The site on this Streptococcus copper chaperone posed the problem of recognizing a surface rich in polar side chains. Acidic and basic residues were interspersed across helix, strand and loop, and any such group that a binder covers must give up some of its water.

The target sequence was: MEKTYHIDGLKCQGCADNVTKRFSELKKVNDVKVDLDKKEVRITGNPSKWSLKRALKGTNYELGAEI

The starting antibody Fv was: VH: QVQLVQSGAEVKKPGSSVKVSCKASGGTFYRAQIHWVRQAPGQGLEWMGGINIHSGYIDYNQRFKGRVTITADESTSTAYMELSSLRSEDTAVYYCARYGLTATTRHALYYWGQGTLVTVSS VL: DIVMTQTPLSLSVTPGQPASISCRSSQSLYDSFTGNSLHWYLQKPGQSPQLLIYFASNRASGVPDRFSGSGSGTDFTLKISRVEAEDVGVYYCMQTLKKPYTFGQGTKLEIK

The predicted pose of the binder on its target:
Amino acid sequence: MEKTYHIDGLKCQGCADNVTKRFSELKKVNDVKVDLDKKEVRITGNPSKWSLKRALKGTNYELGAEI
Amino acid sequence: QVQLVQSGAEVKKPGSSVKVSCKASGGTFYRAQIHWVRQAPGQGLEWMGGINIHSGYIDYNQRFKGRVTITADESTSTAYMELSSLRSEDTAVYYCARYGLTATTRHALYYWGQGTLVTVSS
Amino acid sequence: DIVMTQTPLSLSVTPGQPASISCRSSQSLYDSFTGNSLHWYLQKPGQSPQLLIYFASNRASGVPDRFSGSGSGTDFTLKISRVEAEDVGVYYCMQTLKKPYTFGQGTKLEIK
Repeated sequence: MEKTYHIDGLKCQGCADNVTKRFSELKKVNDVKVDLDKKEVRITGNPSKWSLKRALKGTNYELGAEI
Repeated sequence: QVQLVQSGAEVKKPGSSVKVSCKASGGTFYRAQIHWVRQAPGQGLEWMGGINIHSGYIDYNQRFKGRVTITADESTSTAYMELSSLRSEDTAVYYCARYGLTATTRHALYYWGQGTLVTVSS
Repeated sequence: DIVMTQTPLSLSVTPGQPASISCRSSQSLYDSFTGNSLHWYLQKPGQSPQLLIYFASNRASGVPDRFSGSGSGTDFTLKISRVEAEDVGVYYCMQTLKKPYTFGQGTKLEIK
């Protein structure tokens, strides 16, 4: 399953790397692609939106609407 | 630094199976996705499949239709590729490879193992 | 499956001269989210493949700037501005847009 989300707070490549790392720690995430310019993340697997939001706790990044 | 170290060369008879290992070390950003690519003598490269070691998600090239089994042991950071019902055409060097460490280098096979020669002969 | 076709299959180059290798895919490799999922590899004699260019035009770490990639959609080019003896080997393009991932048949580069 593949879903794309808007994600606020992405300002640089380091942010994209951090988001990728955090989402990749989730067991139900297979793959993560980040579009820094569009501020979007594409995720394959079957994670819940709640688990994705939880993975960003303690950061300035905020998971937004599903696109 | 990222290293992929594969098991040694093997000689097999037609109809048997081979299991090649690939131990990953190094890297600080992601759980490894390990992909398998083979190269017959004097020939090009052929993608066989891949596994996300952490999540266990697996993708296969359907060309191998149930002859290839890819597994992993996360505790040892090792992926395995087993090819069954071997034929002489399966004589090849088998490589493991992994994606790059950053968001921009992911989905490019950036790091490669040394290769494992599998020879299938009577 | 996406078929990747390289031309030429072999080329022989005088040192210091440019070289150009073409890769054509049977369908577009462009995705609006990720761009062009086309990568270039060099396999030197007796070695594993090494990544040169990822996503059509980005040089991998440690790759000299005489290597450049260009193109989009179905047509891609790898250029070497001044071929050196260490550039000998077989060059492959690879697509990672759709599984199964597929390679071109290779272009062998030799020095005259």

All structures and changes in binding were computed, and none was measured experimentally. Binder residues carry the prefix H: (heavy) or L: (light), target residues carry none, and numbering is sequential along each chain.

The first mutant combined H:p.Tyr57Met with L:p.Thr34Ala. H:Tyr57 had rested against Lys28, Val29, Asn30 and Gly45 and hydrogen-bonded to the Asn46 backbone, while L:Thr34 had touched Lys33. This was a far poorer predicted binder than the starting design. It could not be placed confidently, although methionine plausibly lacked the ring and hydroxyl that suited these loops.

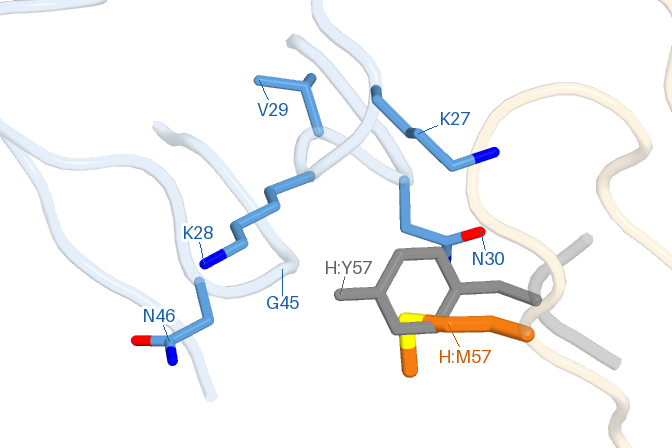
H:p.Tyr57Met near Lys28, Asn30 and Asn46, with the old side chain gray, the new one orange and target residues blue. Only one of the repeated predictions is pictured each time, with dashes for its possible hydrogen bonds; only those that persist from model to model count as bonds in the text.

The swaps H:p.Arg106Tyr and L:p.Phe33Asp replaced an arginine that touched Thr20 and paired with Asp31, and a phenylalanine spanning Lys33 to Asp35 and Glu40 to Arg42. A far poorer predicted binder than the start resulted. No reliable pose emerged, so repulsion of the new aspartate by Asp35 and Glu40 remained a conjecture.

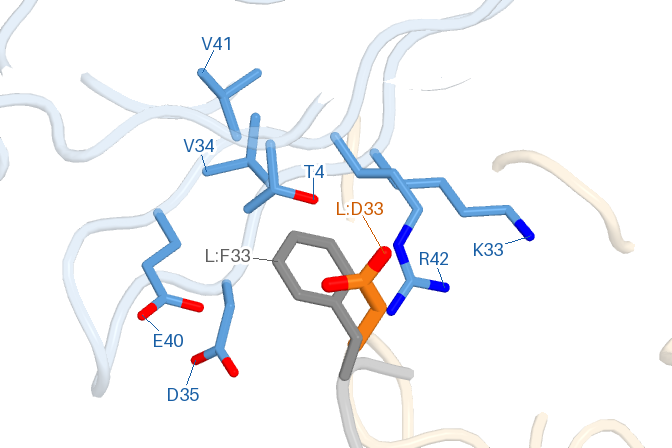
L:p.Phe33Asp, overlaid on the earlier pose, near Asp35, Glu40 and Arg42.

Next, H:p.Ile58Thr accompanied H:p.Ala103Tyr. The isoleucine had no steady target contact; the alanine, in CDR-H3, touched Ala16 and bonded through its backbone to Asp17. The mutant was a better predicted binder and became the best design so far. H:Tyr103 kept those contacts, reached Gln13 and Val34, and hydrogen-bonded to the Val34 backbone. Spanning helix and strand probably outweighed losses elsewhere, including the H:Arg106 salt bridge to Asp31, although neither swap was tested alone.

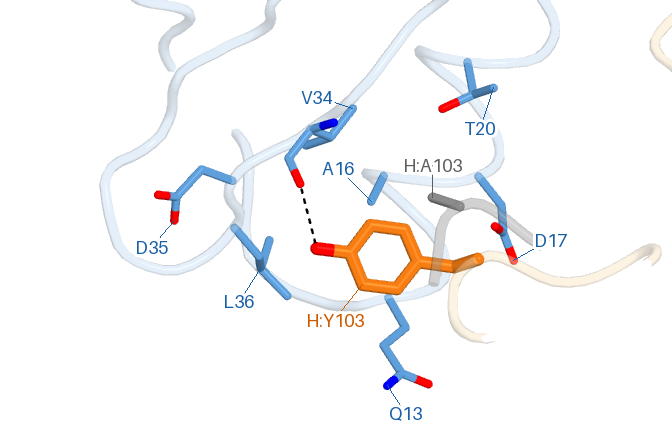
H:p.Ala103Tyr among Gln13, Ala16, Asp17 and Val34.

H:p.His54Lys and H:p.His107Asp exchanged two histidines. H:His54 had packed against Glu25 and Lys27, with hydrogen bonds to both, and H:His107 had bonded to Asp31 and touched Lys33. The pair gave a poorer predicted binder than the best design so far. H:Lys54 retained only packing against Glu25, while H:Asp107 formed a salt bridge with Lys33 but lay near Asp31. Lost hydrogen bonds and neighboring like charges likely outweighed the new ion pair.

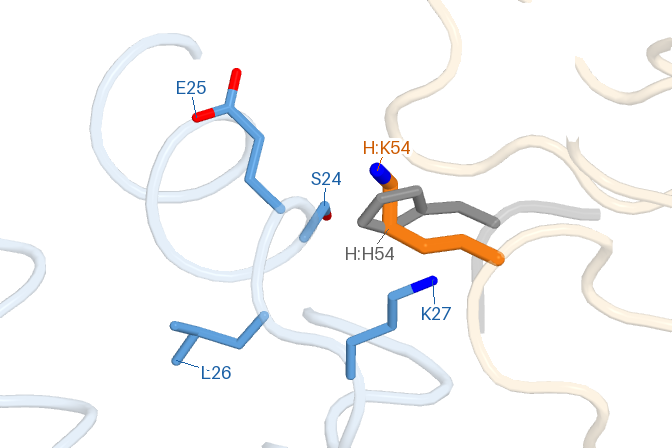
H:p.His54Lys beside Glu25 and Lys27.

In H:p.Arg31Ala with L:p.Phe33Ala, the outgoing arginine had touched Lys21, Ser24 and Glu25, pairing with the last, and the phenylalanine had covered its strand patch plus Thr4. This mutant proved a better predicted binder, and both swaps were carried forward. H:Ala31 only grazed Thr20 and Ser24, and L:Ala33 touched just Asp35, but H:Tyr30 settled against Thr20, Lys21 and Ser24. Relief of repulsion between the arginine and Lys21 may have helped, as may uncovering the charged strand residues.

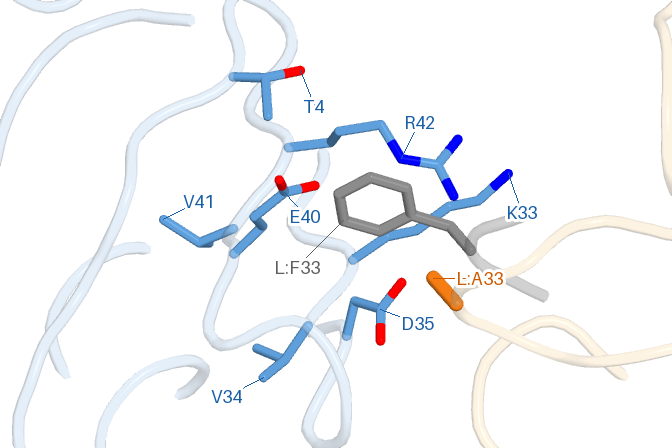
L:p.Phe33Ala facing Lys33, Asp35 and Arg42.

Within CDR-H2, H:p.Asn52Gln and H:p.Tyr57Arg altered an asparagine bonded to the Asn30 backbone and a tyrosine now bonded to the backbones of Lys28 and Asn46. The result was a far poorer predicted binder. H:Gln52 scarcely met Val29 and Asn30, and H:Arg57 contacted only Asn30. Backbone hydrogen bonds demand precise geometry, which these flexible replacements apparently failed to supply.

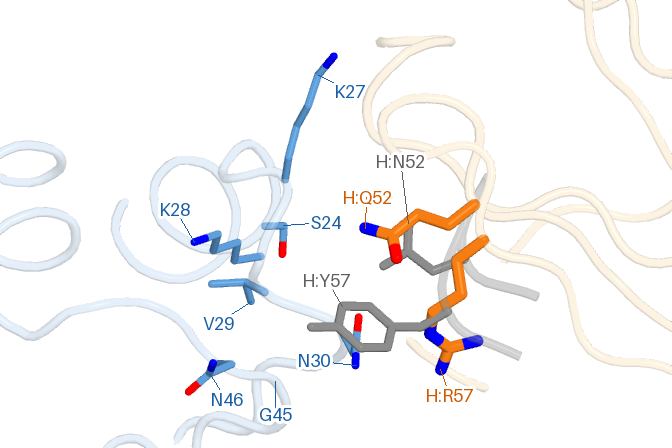
H:p.Tyr57Arg and H:p.Asn52Gln near Lys28, Val29, Asn30 and Asn46.

Another mutant joined H:p.Ser55Asn to H:p.Tyr103Gly. The serine had lightly brushed Lys27, Val29 and Asn30, whereas the tyrosine had lain against Gln13, Ala16, Val34 and Leu36. Compared with the best design so far, it was a far poorer predicted binder. Its placement was uncertain, leaving both loss of the ring and crowding at H:55 as possible causes.

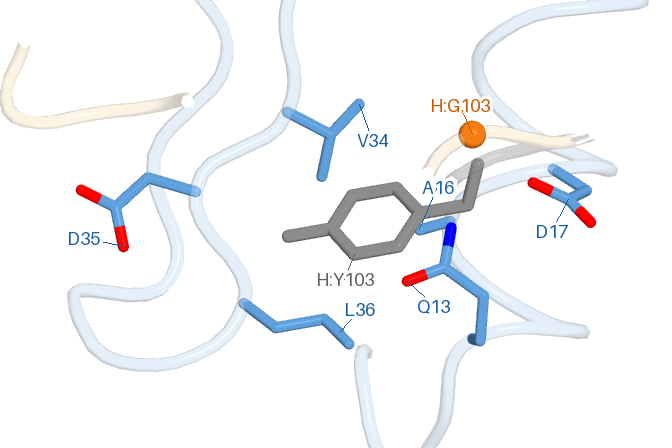
H:p.Tyr103Gly near Gln13, Ala16, Val34 and Leu36.

H:p.Tyr103Gly was also paired with H:p.His107Tyr, changing the tyrosine between helix and strand and the histidine against Asp31 and Lys33. Together they made a poorer predicted binder. H:Tyr107 preserved the histidine's contacts and added a bond to the Val32 backbone, but H:Gly103 hardly reached Asp17, and H:Arg106 lost a salt bridge it had formed with that residue. The glycine was therefore the likelier liability.

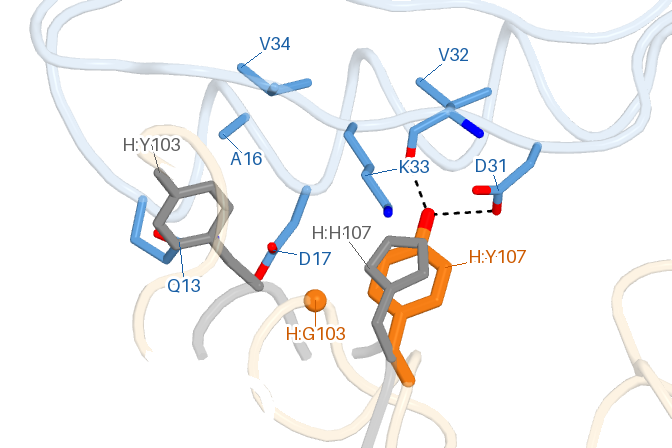
H:p.Tyr103Gly and H:p.His107Tyr near Asp17, Asp31, Val32 and Lys33.

H:p.Tyr30Lys and H:p.Tyr57Ile replaced one ring lying on Thr20, Lys21 and Ser24 and another lying on Lys28 to Asn30 and Gly45. The mutant was a poorer predicted binder. H:Lys30 merely skimmed Glu25, and H:Ile57 touched Asn30 without either backbone bond, suggesting that hydrophobic bulk alone could not stand in for tyrosine.

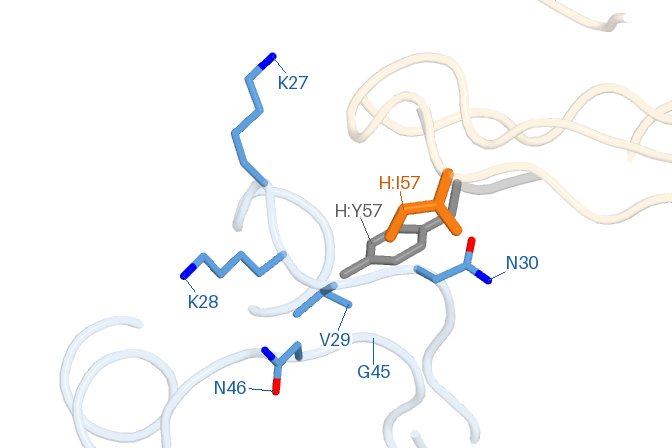
H:p.Tyr57Ile beside Lys28, Asn30 and Gly45.

The swaps H:p.Tyr103Ala and L:p.Ala33Phe restored two starting residues, in place of the tyrosine bonded to Val34 and the alanine touching Asp35. They yielded a far poorer predicted binder. H:Ala103 contacted only Ala16 and Asp17; L:Phe33 regained its broad patch, but the bond from L:Ser32 to Asp35 disappeared. Wider coverage of the strands seemingly could not repay these losses.

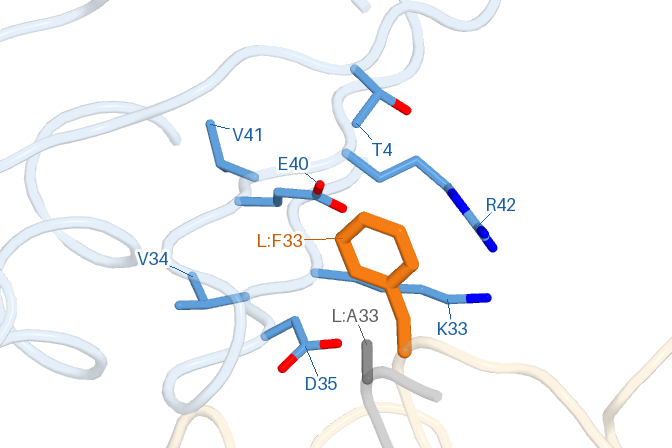
L:p.Ala33Phe facing Thr4, Lys33, Asp35 and Arg42.

In CDR-H1, H:p.Phe29Ser and H:p.Ala32Tyr changed two residues with no steady target contact. A better predicted binder emerged and became the best design so far. H:Tyr32 packed against Ser24 and Glu25 and hydrogen-bonded to Glu25, which H:Ser29 only brushed. H:Ser55 also gained a bond to the Val29 backbone. The new tyrosine offered the more direct explanation, although the serine might have helped the loop adjust.

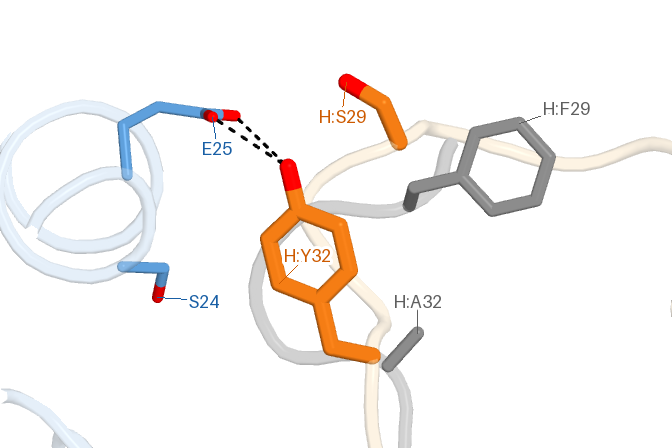
H:p.Ala32Tyr and H:p.Phe29Ser beside Ser24 and Glu25.

H:p.Gln33Met came with H:p.His54Tyr. The glutamine had bonded to both the backbone and side chain of Asn30, and the histidine had engaged Glu25 and Lys27. This combination was a far poorer predicted binder. H:Met33 made little contact with Asn30, H:Tyr54 kept only packing against Lys27, and the bonds from H:Tyr32 and H:Ser55 vanished. An interdependent polar network appeared to have been disrupted.

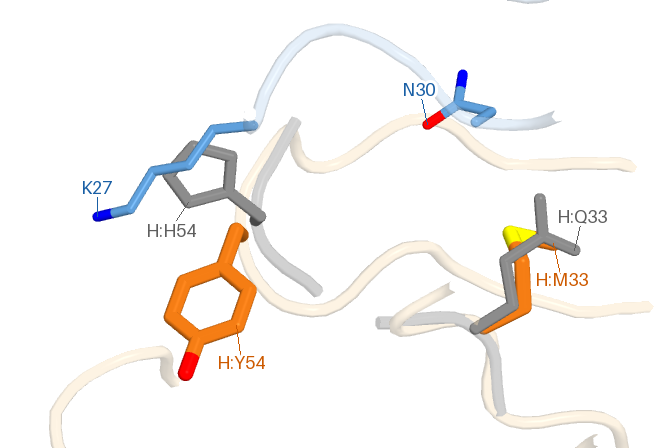
H:p.His54Tyr and H:p.Gln33Met near Lys27 and Asn30, with the old binder overlaid on the new pose.

H:p.Tyr103Gly and L:p.Ala33Phe revisited the tyrosine reaching Val34 and Leu36 and the alanine beside Asp35. Relative to the best design so far, the mutant was a poorer predicted binder. Glycine only grazed Gln13 and Asp17, while phenylalanine covered the strands and L:Ser32 again lost its Asp35 bond. Either swap could have contributed.

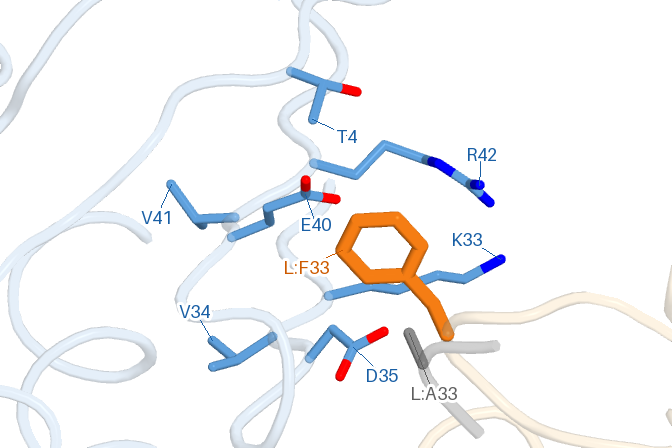
L:p.Ala33Phe near Val34, Asp35, Glu40 and Val41.

With H:p.Ser55His and H:p.His107Ala, the affected residues were the serine bonded to the Val29 backbone and the histidine bonded to Asp31. The outcome was a far poorer predicted binder. No trustworthy pose was available to explain it, though crowding at H:55 and loss of the Asp31 bond were both plausible.

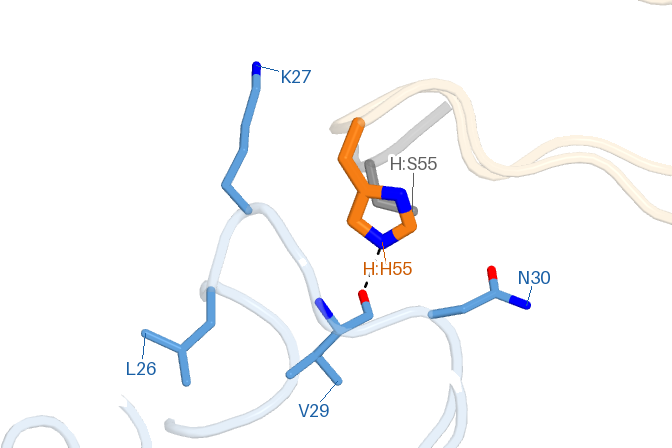
H:p.Ser55His near Leu26, Lys27, Val29 and Asn30.

H:p.Tyr103Val and H:p.His107Trp replaced the tyrosine spanning Gln13 and Val34 and the histidine on Asp31 and Lys33. These swaps produced a poorer predicted binder. H:Trp107 retained the Asp31 bond and added packing against Val32, whereas H:Val103 touched only Asp17. Valine was probably too short to reach the strand.

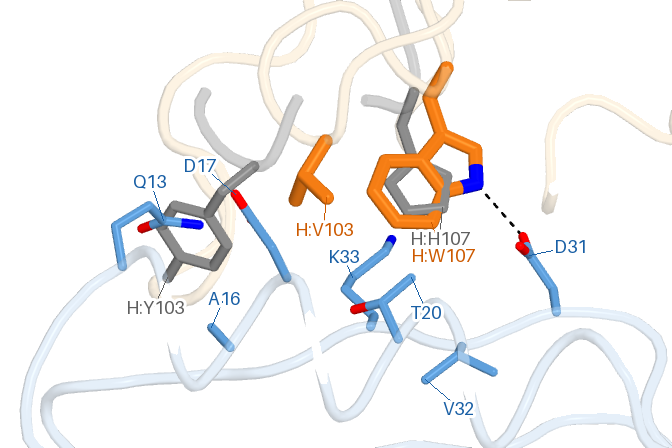
H:p.Tyr103Val and H:p.His107Trp near Asp17, Asp31, Val32 and Lys33.

The best design overall carried H:p.Phe29Ser, H:p.Arg31Ala, H:p.Ala32Tyr, H:p.Ile58Thr, H:p.Ala103Tyr and L:p.Phe33Ala. It was a far better predicted binder than the start, with a confidently modelled interface.

Its sequence was: VH: QVQLVQSGAEVKKPGSSVKVSCKASGGTSYAYQIHWVRQAPGQGLEWMGGINIHSGYTDYNQRFKGRVTITADESTSTAYMELSSLRSEDTAVYYCARYGLTYTTRHALYYWGQGTLVTVSS VL: DIVMTQTPLSLSVTPGQPASISCRSSQSLYDSATGNSLHWYLQKPGQSPQLLIYFASNRASGVPDRFSGSGSGTDFTLKISRVEAEDVGVYYCMQTLKKPYTFGQGTKLEIK

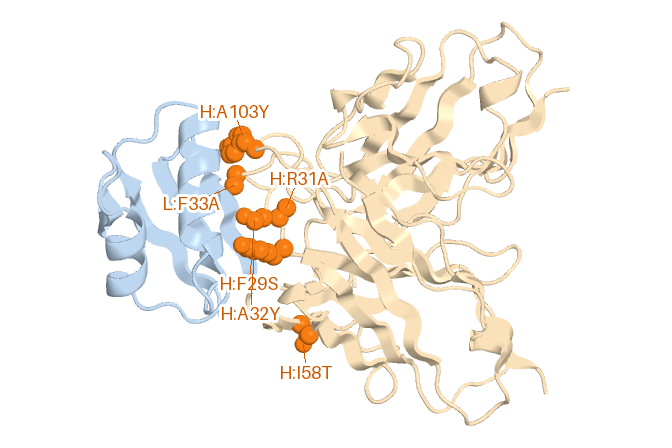
The final complex, with the target pale blue, the binder pale orange and side chains differing from the start as orange spheres.

The predictions favored tyrosines that both packed and hydrogen-bonded: H:Tyr103 between helix and strand, H:Tyr57 against the Lys28 and Asn46 loops, and H:Tyr32 at Glu25. Around them, they favored keeping the polar network of H:Gln33, H:Asn52, H:His54 and the small H:Ser55, along with a hydrogen-bonding ring at H:107 facing Asp31. Alanines were preferred at H:31 and L:33, while H:Glu74, H:Arg106 and L:Asp31 supplied salt bridges to Lys27, Asp17 and Arg42. Because swaps came in pairs, individual preferences remained inferences. On that evidence, the things to avoid were shortening H:103, replacing the tyrosine at H:57, breaking hydrogen bonds to the target backbone, and placing a charge beside a like one, even where it also made a salt bridge.